Designing a minibinder against a bacterial NAD-dependent epimerase/dehydratase

A glutamate stood out in the site, a charged side chain on a helix beside an otherwise largely hydrophobic surface. It belonged to the target, a bacterial NAD-dependent epimerase/dehydratase, for which a 75-residue minibinder was designed. All structures were computer models, and all outcomes were predictions drawn from them rather than measurements.

Target sequence: MRCVMIGGTGAVGHATVEALLQIPELDHLTLLVRRETGLADERVSEHVGDLRDSATYRHHLDDHDTAICTLGVGEPTKMAKDEFRRIDHDMPFAFATACREAGVEHFLLLGSVGASASSQSFFLRTKGELEEAITGLGF

Starting binder: RREIRVTVREDGSVAVSLLGAPPGSDPLPMLLPPPADAPPSPDVKIAIEELSENSVRVTVEFPDGSERAVQIFFR

The predicted pose of the binder on its target:
């Protein structure tokens, strides 16, 4: 398994990275991060950059079969709606789009219970719209 | 036909894997840990919802009522 991951510093992201490094089936893990994590493992390539712009990381996506997105805002109610949508919709969608273009076969998205594009909750509607948008990419 | 394996670990974390792995191997693309302030417990509720022919949602409810979800898109 050759895996590329964005958002590896949250609770789910950190747990996922630790678990991936314990399995023999992992051939490579590419981490897309905003700051150095200090992780040292011969199977890990870490790329530090501006994750809001897929041009900064798109050339690192080739030769991966699996992509994992754990991006998300921990406290969405403390944030402007525009900024929440950037982090929880626009950035994950750009990552998924770039992964699909690079030939990634499987995409895993950290989601939310009740996410729906028809939700009256702004938070759940934003997450549901992301899920529909990624479905439209046709992995 | 693609298949998803969901495994509850002793600490209550839930591993979600794409099948294609050898028997006895549980490669996990994603691990869903319980809330940091919850005691470890494997007593979790899991739901699997097929959203389309190539996507699934896995939902975990932990004993304290908190929830995590992952949506998997596969070829």
């Amino acid at each position: 398994m050759r895996c590329v991951m964005i958002g590896g510093t949250g609770a789910v992201g950190h747990a996922t990275v630790e678990a991936l490094l314990q399995i023999p089936e992992l051939d490579h893990l590419t981490l897309l991060v905003r700051r150095e994590t200090g992780l040292a493992d011969e199977r890990v390539s870490e790329h530090v950059g501006d994750l809001r712009d897929s041009a900064t990381y798109r050339h690192h996506l080739d030769d991966h079969d699996t992509a994992i997105c754990t991006l998300g805002v921990g406290e969405p109610t403390k944030m402007a709606k525009d900024e929440f949508r950037r982090i929880d919709h626009d950035m994950p969608f750009a990552f998924a789009t770039a992964c699909r273009e690079a030939g990634v076969e499987h995409f895993l998205l950290l989601g939310s219970v009740g996410a729906s594009a028809s939700s009256q909750s702004f938070f759940l509607r934003t997450k549901g719209e992301l899920e529909e948008a990624i479905t439209g990419l046709g992995f | 036909r693609r298949e998803i394996r969901v495994t509850v670990r002793e600490d209550g974390s839930v591993a979600v894997s794409l099948l294609g792995a050898p028997p006895g191997s549980d490669p996990l693309p994603m691990l869903l840990p319980p809330p940091a302030d919850a005691p470890p417990s494997p007593d979790v509720k899991i739901a699997i919802e097929e959203l389309s022919e190539n996507s699934v949602r896995v939902t975990v409810e932990f004993p304290d009522g908190s929830e995590r979800a992952v949506q998997i898109f596969f070829r």

That glutamate, target Glu131, formed a salt bridge with binder Arg57. Binder residues 69, 71 and 73 made backbone hydrogen bonds along the target segment from Phe107 to Gly111. Binder residues 28 to 33 lay against target Leu108 and the helix running from Ala11 to Ala19. Each variant carried substitutions in the binder and was compared with the incumbent, the best design up to that point.

L31V/F74M left predicted binding about the same, and the starting design stayed. Binder Val31 kept the backbone hydrogen bond to target Thr16 and the contact with Ala15, but the shorter side chain rested on Thr16 instead of reaching Ala19. Binder Met74, like the phenylalanine before it, only grazed the target.

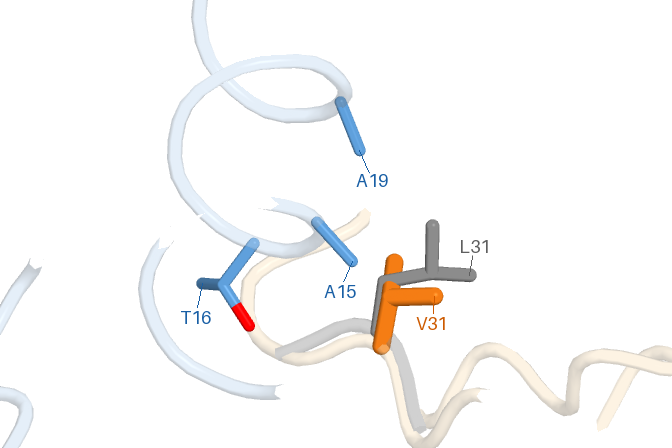
L31V near target Ala15, Thr16 and Ala19, with the old side chain gray, the new one orange and target residues blue. In every panel, a dashed line is a polar contact in that particular model; the description keeps to bonds found in a majority of the models.

L31P/P33K/Q71E was far inferior by the score and was discarded. No reliable pose emerged, so any explanation was conjecture. Proline at binder position 31 lacked the amide hydrogen for donating a backbone hydrogen bond, Lys33 brought charge to a hydrophobic spot, and Glu71 risked repelling target Glu131.

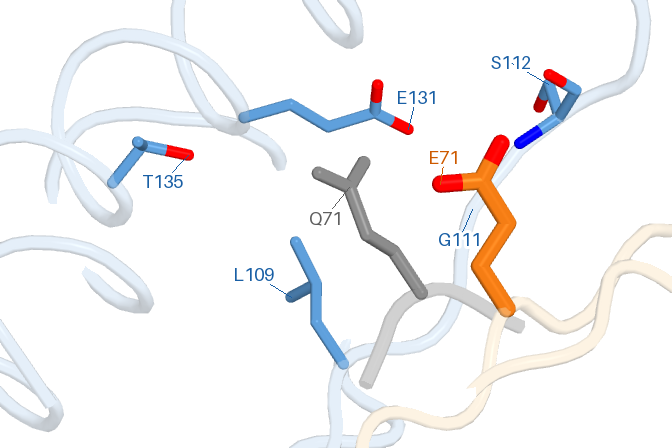
Q71E with target Leu109, Gly111, Ser112, Glu131 and Thr135.

With D26Y/R75M, predicted binding was weaker, and the pair was dropped. Binder Tyr26 found new contacts with target Met1, Thr66 and His106, but the pose shifted. The backbone hydrogen bond from binder position 75 moved from target Glu105 to Phe107, and binder Leu18, Pro29 and Pro33 each lost packing. The rearrangement may have cost more than the tyrosine supplied.

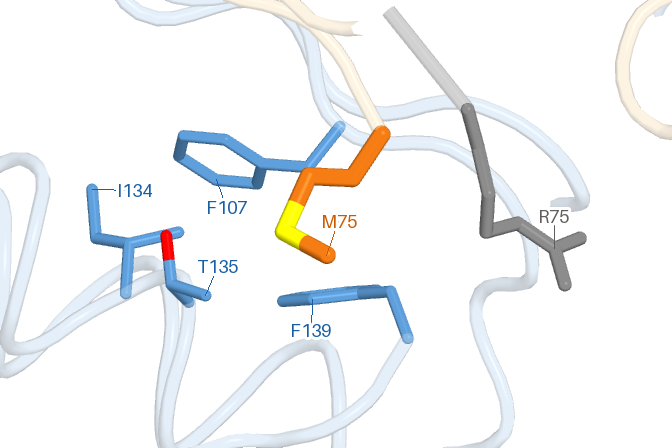
R75M with target Phe107, Ile134, Thr135 and Phe139, the old binder laid onto the new pose.

S25R/P29I made the modelled interaction much stronger and became the incumbent. Where serine had hydrogen-bonded to target Glu25, binder Arg25 packed against it and formed a salt bridge. Binder Ile29 still lay on target Leu108, now with a branched side chain suited to a strand. Between them, binder Pro27 reached target Glu25, and binder Leu28 reached target Leu20 and Ile23. The two substitutions were never separated, so the credit stayed shared.

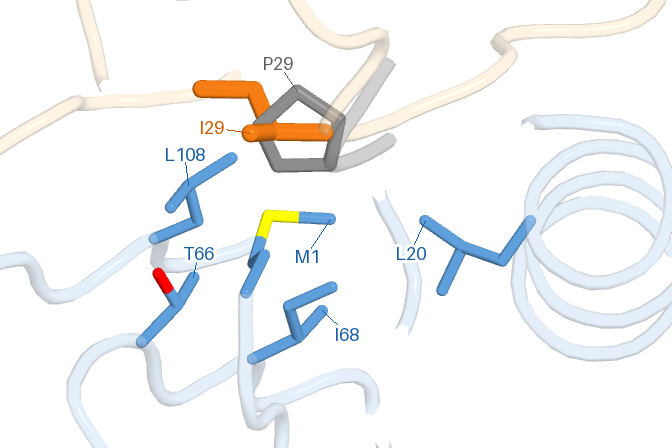
P29I with target Met1, Leu20, Thr66, Ile68 and Leu108.

I72G/F74K was computed to be unfavorable and was not kept. Binder Ile72 had packed on target Leu108, which glycine hardly touched, while binder Lys74 preserved the contact with target His106. Binder Leu28 gained neighbors, but other contacts with target His106 and Glu25 disappeared. Removing a hydrophobic side chain and making the strand more flexible was a plausible cause.

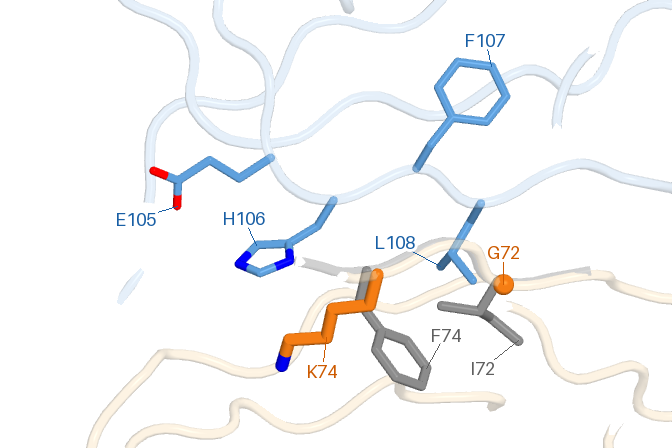
F74K and I72G with target Glu105, His106, Phe107 and Leu108.

R9Y weakened predicted binding, leaving the incumbent in place. Binder Arg9 had only brushed target Ala19, and tyrosine made no lasting contact. Binder Leu28 slipped off target Ile23, but the contacts otherwise explained little.

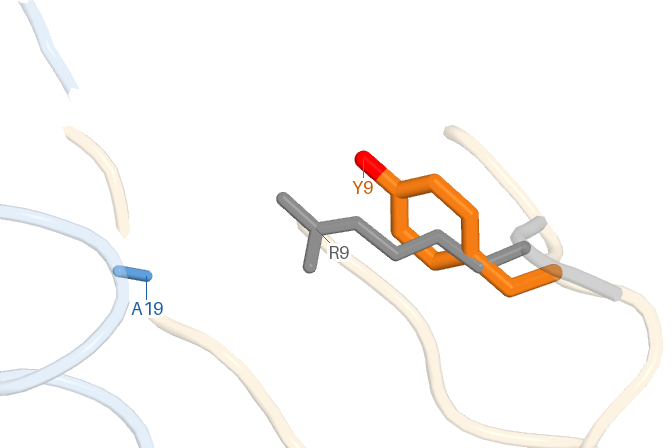
R9Y near target Ala19.

L31V, this time alone, was inferior by the score and was set aside. Valine again exchanged target Ala19 for Thr16. Binder Leu28 also left Ala19, touching target Met1 and Thr66, and binder Arg25 and Pro27 stopped packing on target Glu25. Leucine's reach may have helped seat this loop, although the neutral result of L31V/F74M suggested that the cost depended on context.

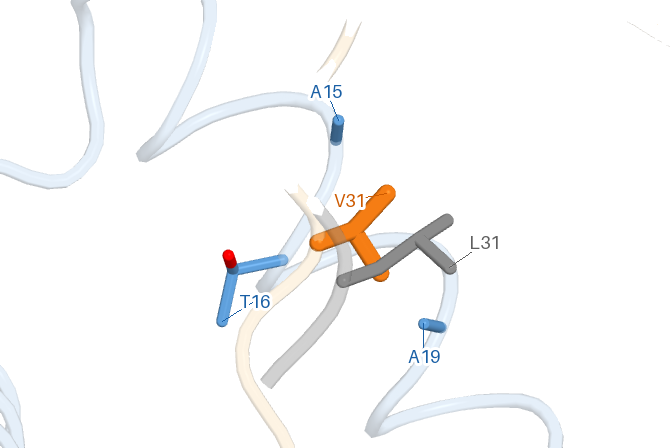
L31V with target Ala15, Thr16 and Ala19.

For L28K/N54Q/A69K, predicted binding was much weaker, and the variant was rejected. Binder Lys28 gave up leucine's packing on target Ala19, Leu20 and Ile23, and binder Gln54 lost the hydrogen bond to the backbone of target Phe139. Binder Lys69 gained a salt bridge to target Glu131 and a hydrogen bond to the backbone of Ser112. Those gains apparently could not offset the losses, which extended to binder Pro27, Leu32 and Pro33.

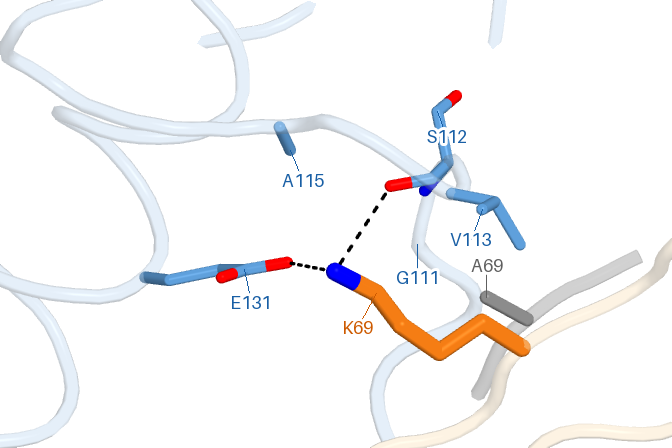
A69K with target Gly111, Ser112, Val113, Ala115 and Glu131.

P33D/E67Y/F74V was computed to be highly unfavorable and went no further. The model could not place the binder with confidence. Binder Pro33 had sat on target Ala11, Val12 and Ala15, an unpromising setting for a charge. Both variants that charged this position lacked a dependable pose, though neither isolated it.

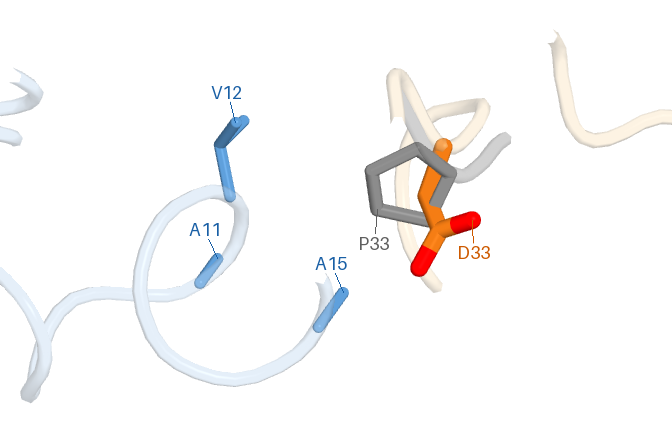
P33D with target Ala11, Val12 and Ala15.

The modelled interaction got weaker with E67K/F73E, so the incumbent remained. Binder Lys67 still touched target Val113. Binder Glu73 kept its backbone hydrogen bond and phenylalanine's neighbors, target Phe107, Ile134, Thr135 and Phe139, and even added a hydrogen bond to Thr135. Placing a carboxylate in that hydrophobic pocket probably carried a desolvation cost. Binder Leu32 and Pro33 also lost some packing.

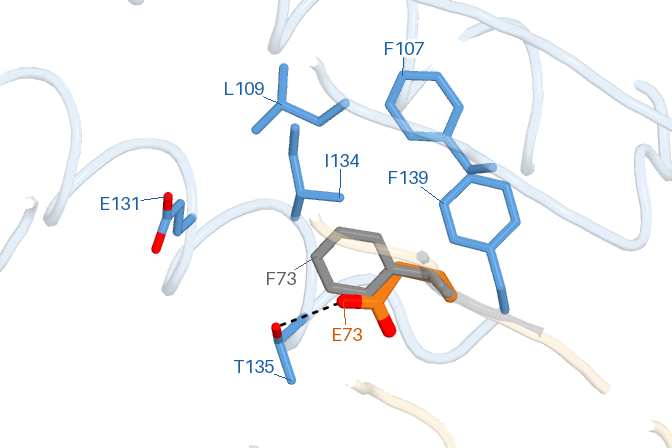
F73E with target Phe107, Leu109, Glu131, Ile134, Thr135 and Phe139.

P27A/M30L/Q71T gave weaker predicted binding and was not adopted. Binder Ala27 no longer reached target Met1, and binder Leu30 held target Val12 but lost Leu108, which the longer methionine had also covered. Binder Thr71 replaced packing on target Glu131 with a hydrogen bond. The reduced packing may have outweighed that bond.

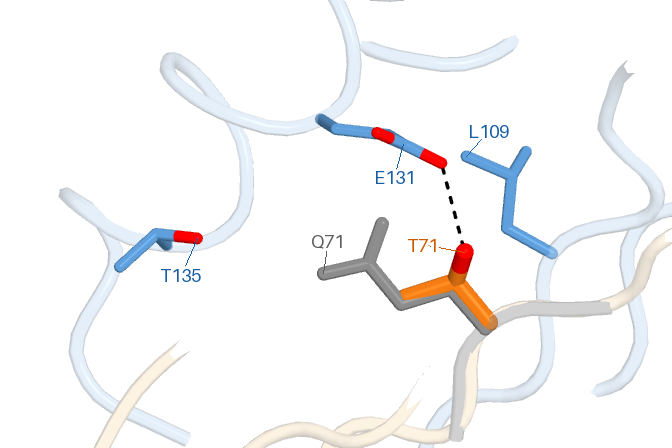
Q71T with target Leu109, Glu131 and Thr135.

A69S/Q71R/F74Y was superior by the score and took over as the incumbent. Binder Arg71 kept the backbone hydrogen bond to target Leu109 and the packing on Glu131, adding a salt bridge to Glu131 and a hydrogen bond to Thr135. Binder Ser69 reproduced alanine's contacts, while binder Tyr74 eased away from target His106. The long, positive arginine was the likeliest contributor, but it was not tested alone.

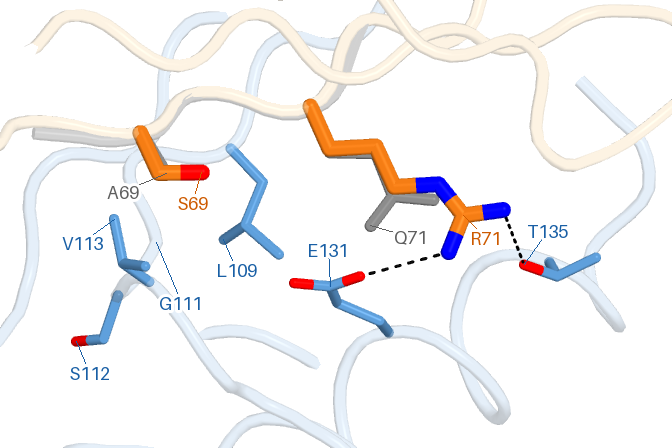
A69S and Q71R with target Leu109, Gly111, Ser112, Val113, Glu131 and Thr135.

Predicted binding was weaker for A15I/L28P, which was discarded. Binder position 15 made no persistent target contact with either residue. Binder Pro28 abandoned target Ala19, Leu20 and Ile23 and merely skimmed Met1. Together with the earlier lysine, this suggested that the patch preferred an extended hydrophobic side chain.

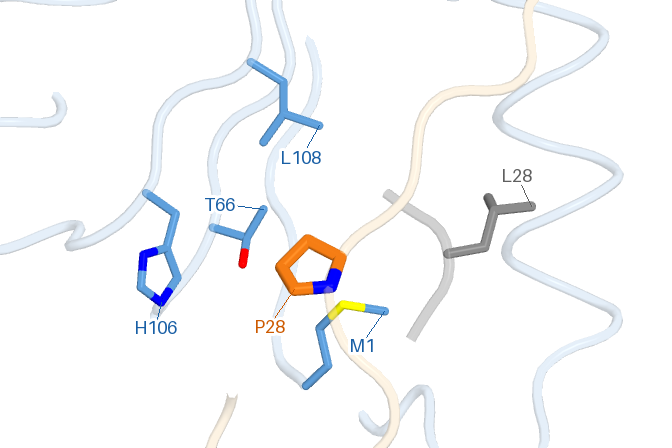
L28P with target Met1, Thr66, His106 and Leu108, the old binder laid onto the new pose.

L31V/E67F was computed to be unfavorable, and the incumbent stood. Binder Val31 once more fell short of target Ala19. Binder Phe67 packed on target Val113 as glutamate had, while binder Ser69 lost its contact there, so the aromatic ring brought no evident gain.

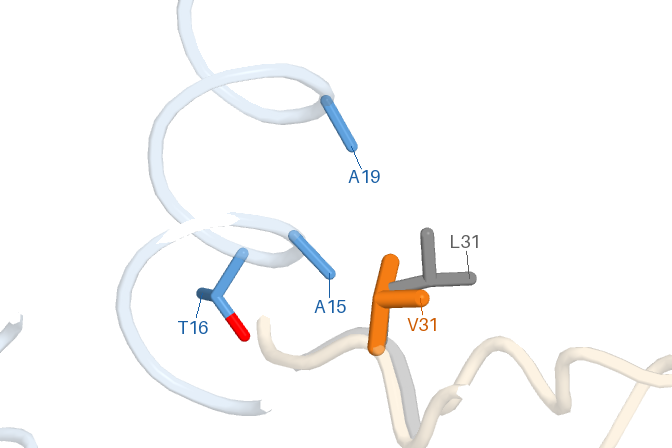
L31V beside target Ala15, Thr16 and Ala19.

E50R made predicted binding stronger and was carried forward. Neither glutamate nor arginine at this binder position contacted the target steadily, and the only addition was a backbone hydrogen bond between binder Arg75 and target His106. The charge reversal might have acted through long-range electrostatics or the binder's own fold, but the contacts did not establish why.

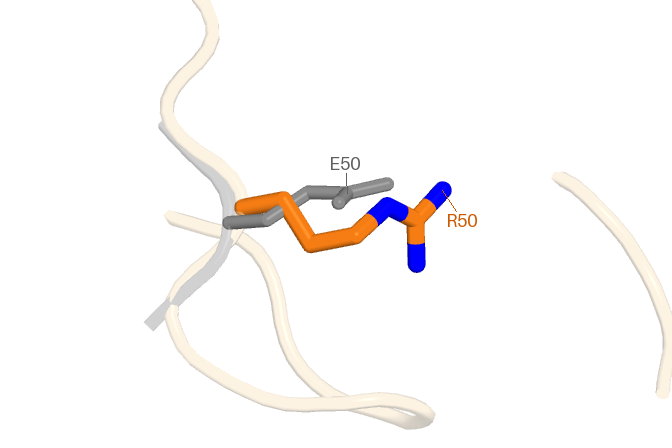
E50R, with no target residue close enough to be drawn.

With R57Y, the modelled interaction got much weaker, and arginine was retained. Binder Tyr57 traded the salt bridge to target Glu131 for a hydrogen bond to the backbone of Ser112. Binder Arg71 also stopped packing on Glu131, although binder Ser69 gained hydrogen bonds nearby. Because this substitution came alone, it offered the clearest evidence that neutral hydrogen bonds were a poor replacement for that charge pair.

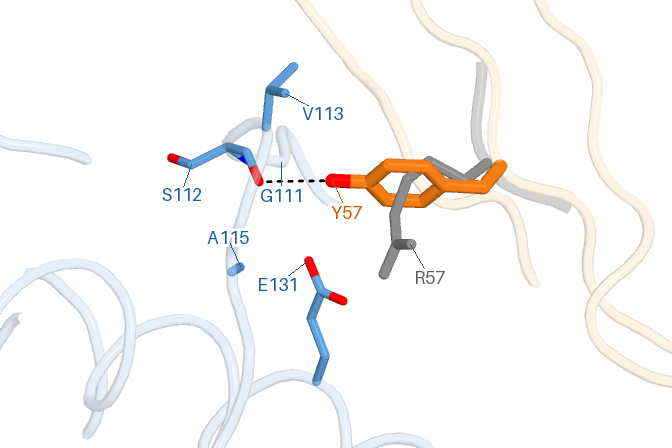
R57Y with target Gly111, Ser112, Val113, Ala115 and Glu131.

The best design overall carried S25R/P29I/E50R/A69S/Q71R/F74Y. Its predicted binding was far stronger than that of the starting design, and its interface was modelled with confidence.

Final binder: RREIRVTVREDGSVAVSLLGAPPGRDPLIMLLPPPADAPPSPDVKIAIERLSENSVRVTVEFPDGSERSVRIFYR

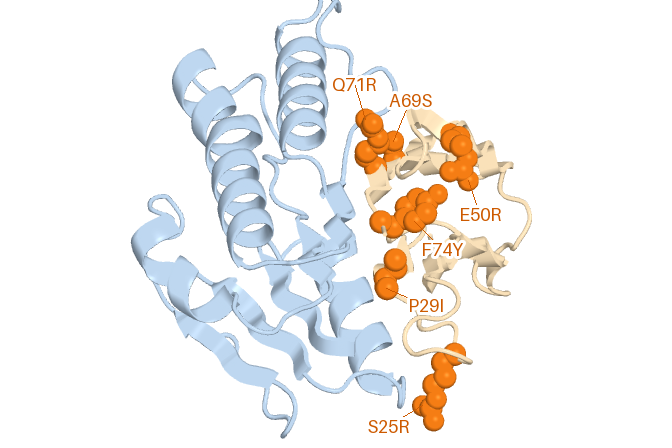
The whole final complex, with the target pale blue, the binder pale orange and side chains that differ from the start as orange spheres.

The predictions favored a binder that paired its backbone with the target's Phe107 to Gly111 segment and met the flanking glutamates with positive charge: binder Arg57 and Arg71 for target Glu131, and binder Arg25 for target Glu25. Arginine was also preferred at binder position 50, outside the interface.

The remaining surface favored hydrophobic side chains with enough reach. Binder Leu28 and Leu31 covered the target helix around Ala19, and binder Pro33 sat against target Ala11, Val12 and Ala15. Binder Ile29, Met30 and Ile72 lay on target Leu108, and binder Phe73 occupied the pocket formed by target Phe107, Ile134, Thr135 and Phe139.

The predictions argued against losing Arg57, shortening the side chain at binder position 31 or 72, putting proline at 28 or 31, and introducing charge at 28, 33 or 73. Only the changes at 57 and the valine at 31 were tested singly among these, so the other cautions rested on combined substitutions. A new polar contact seldom appeared to repay the loss of established packing.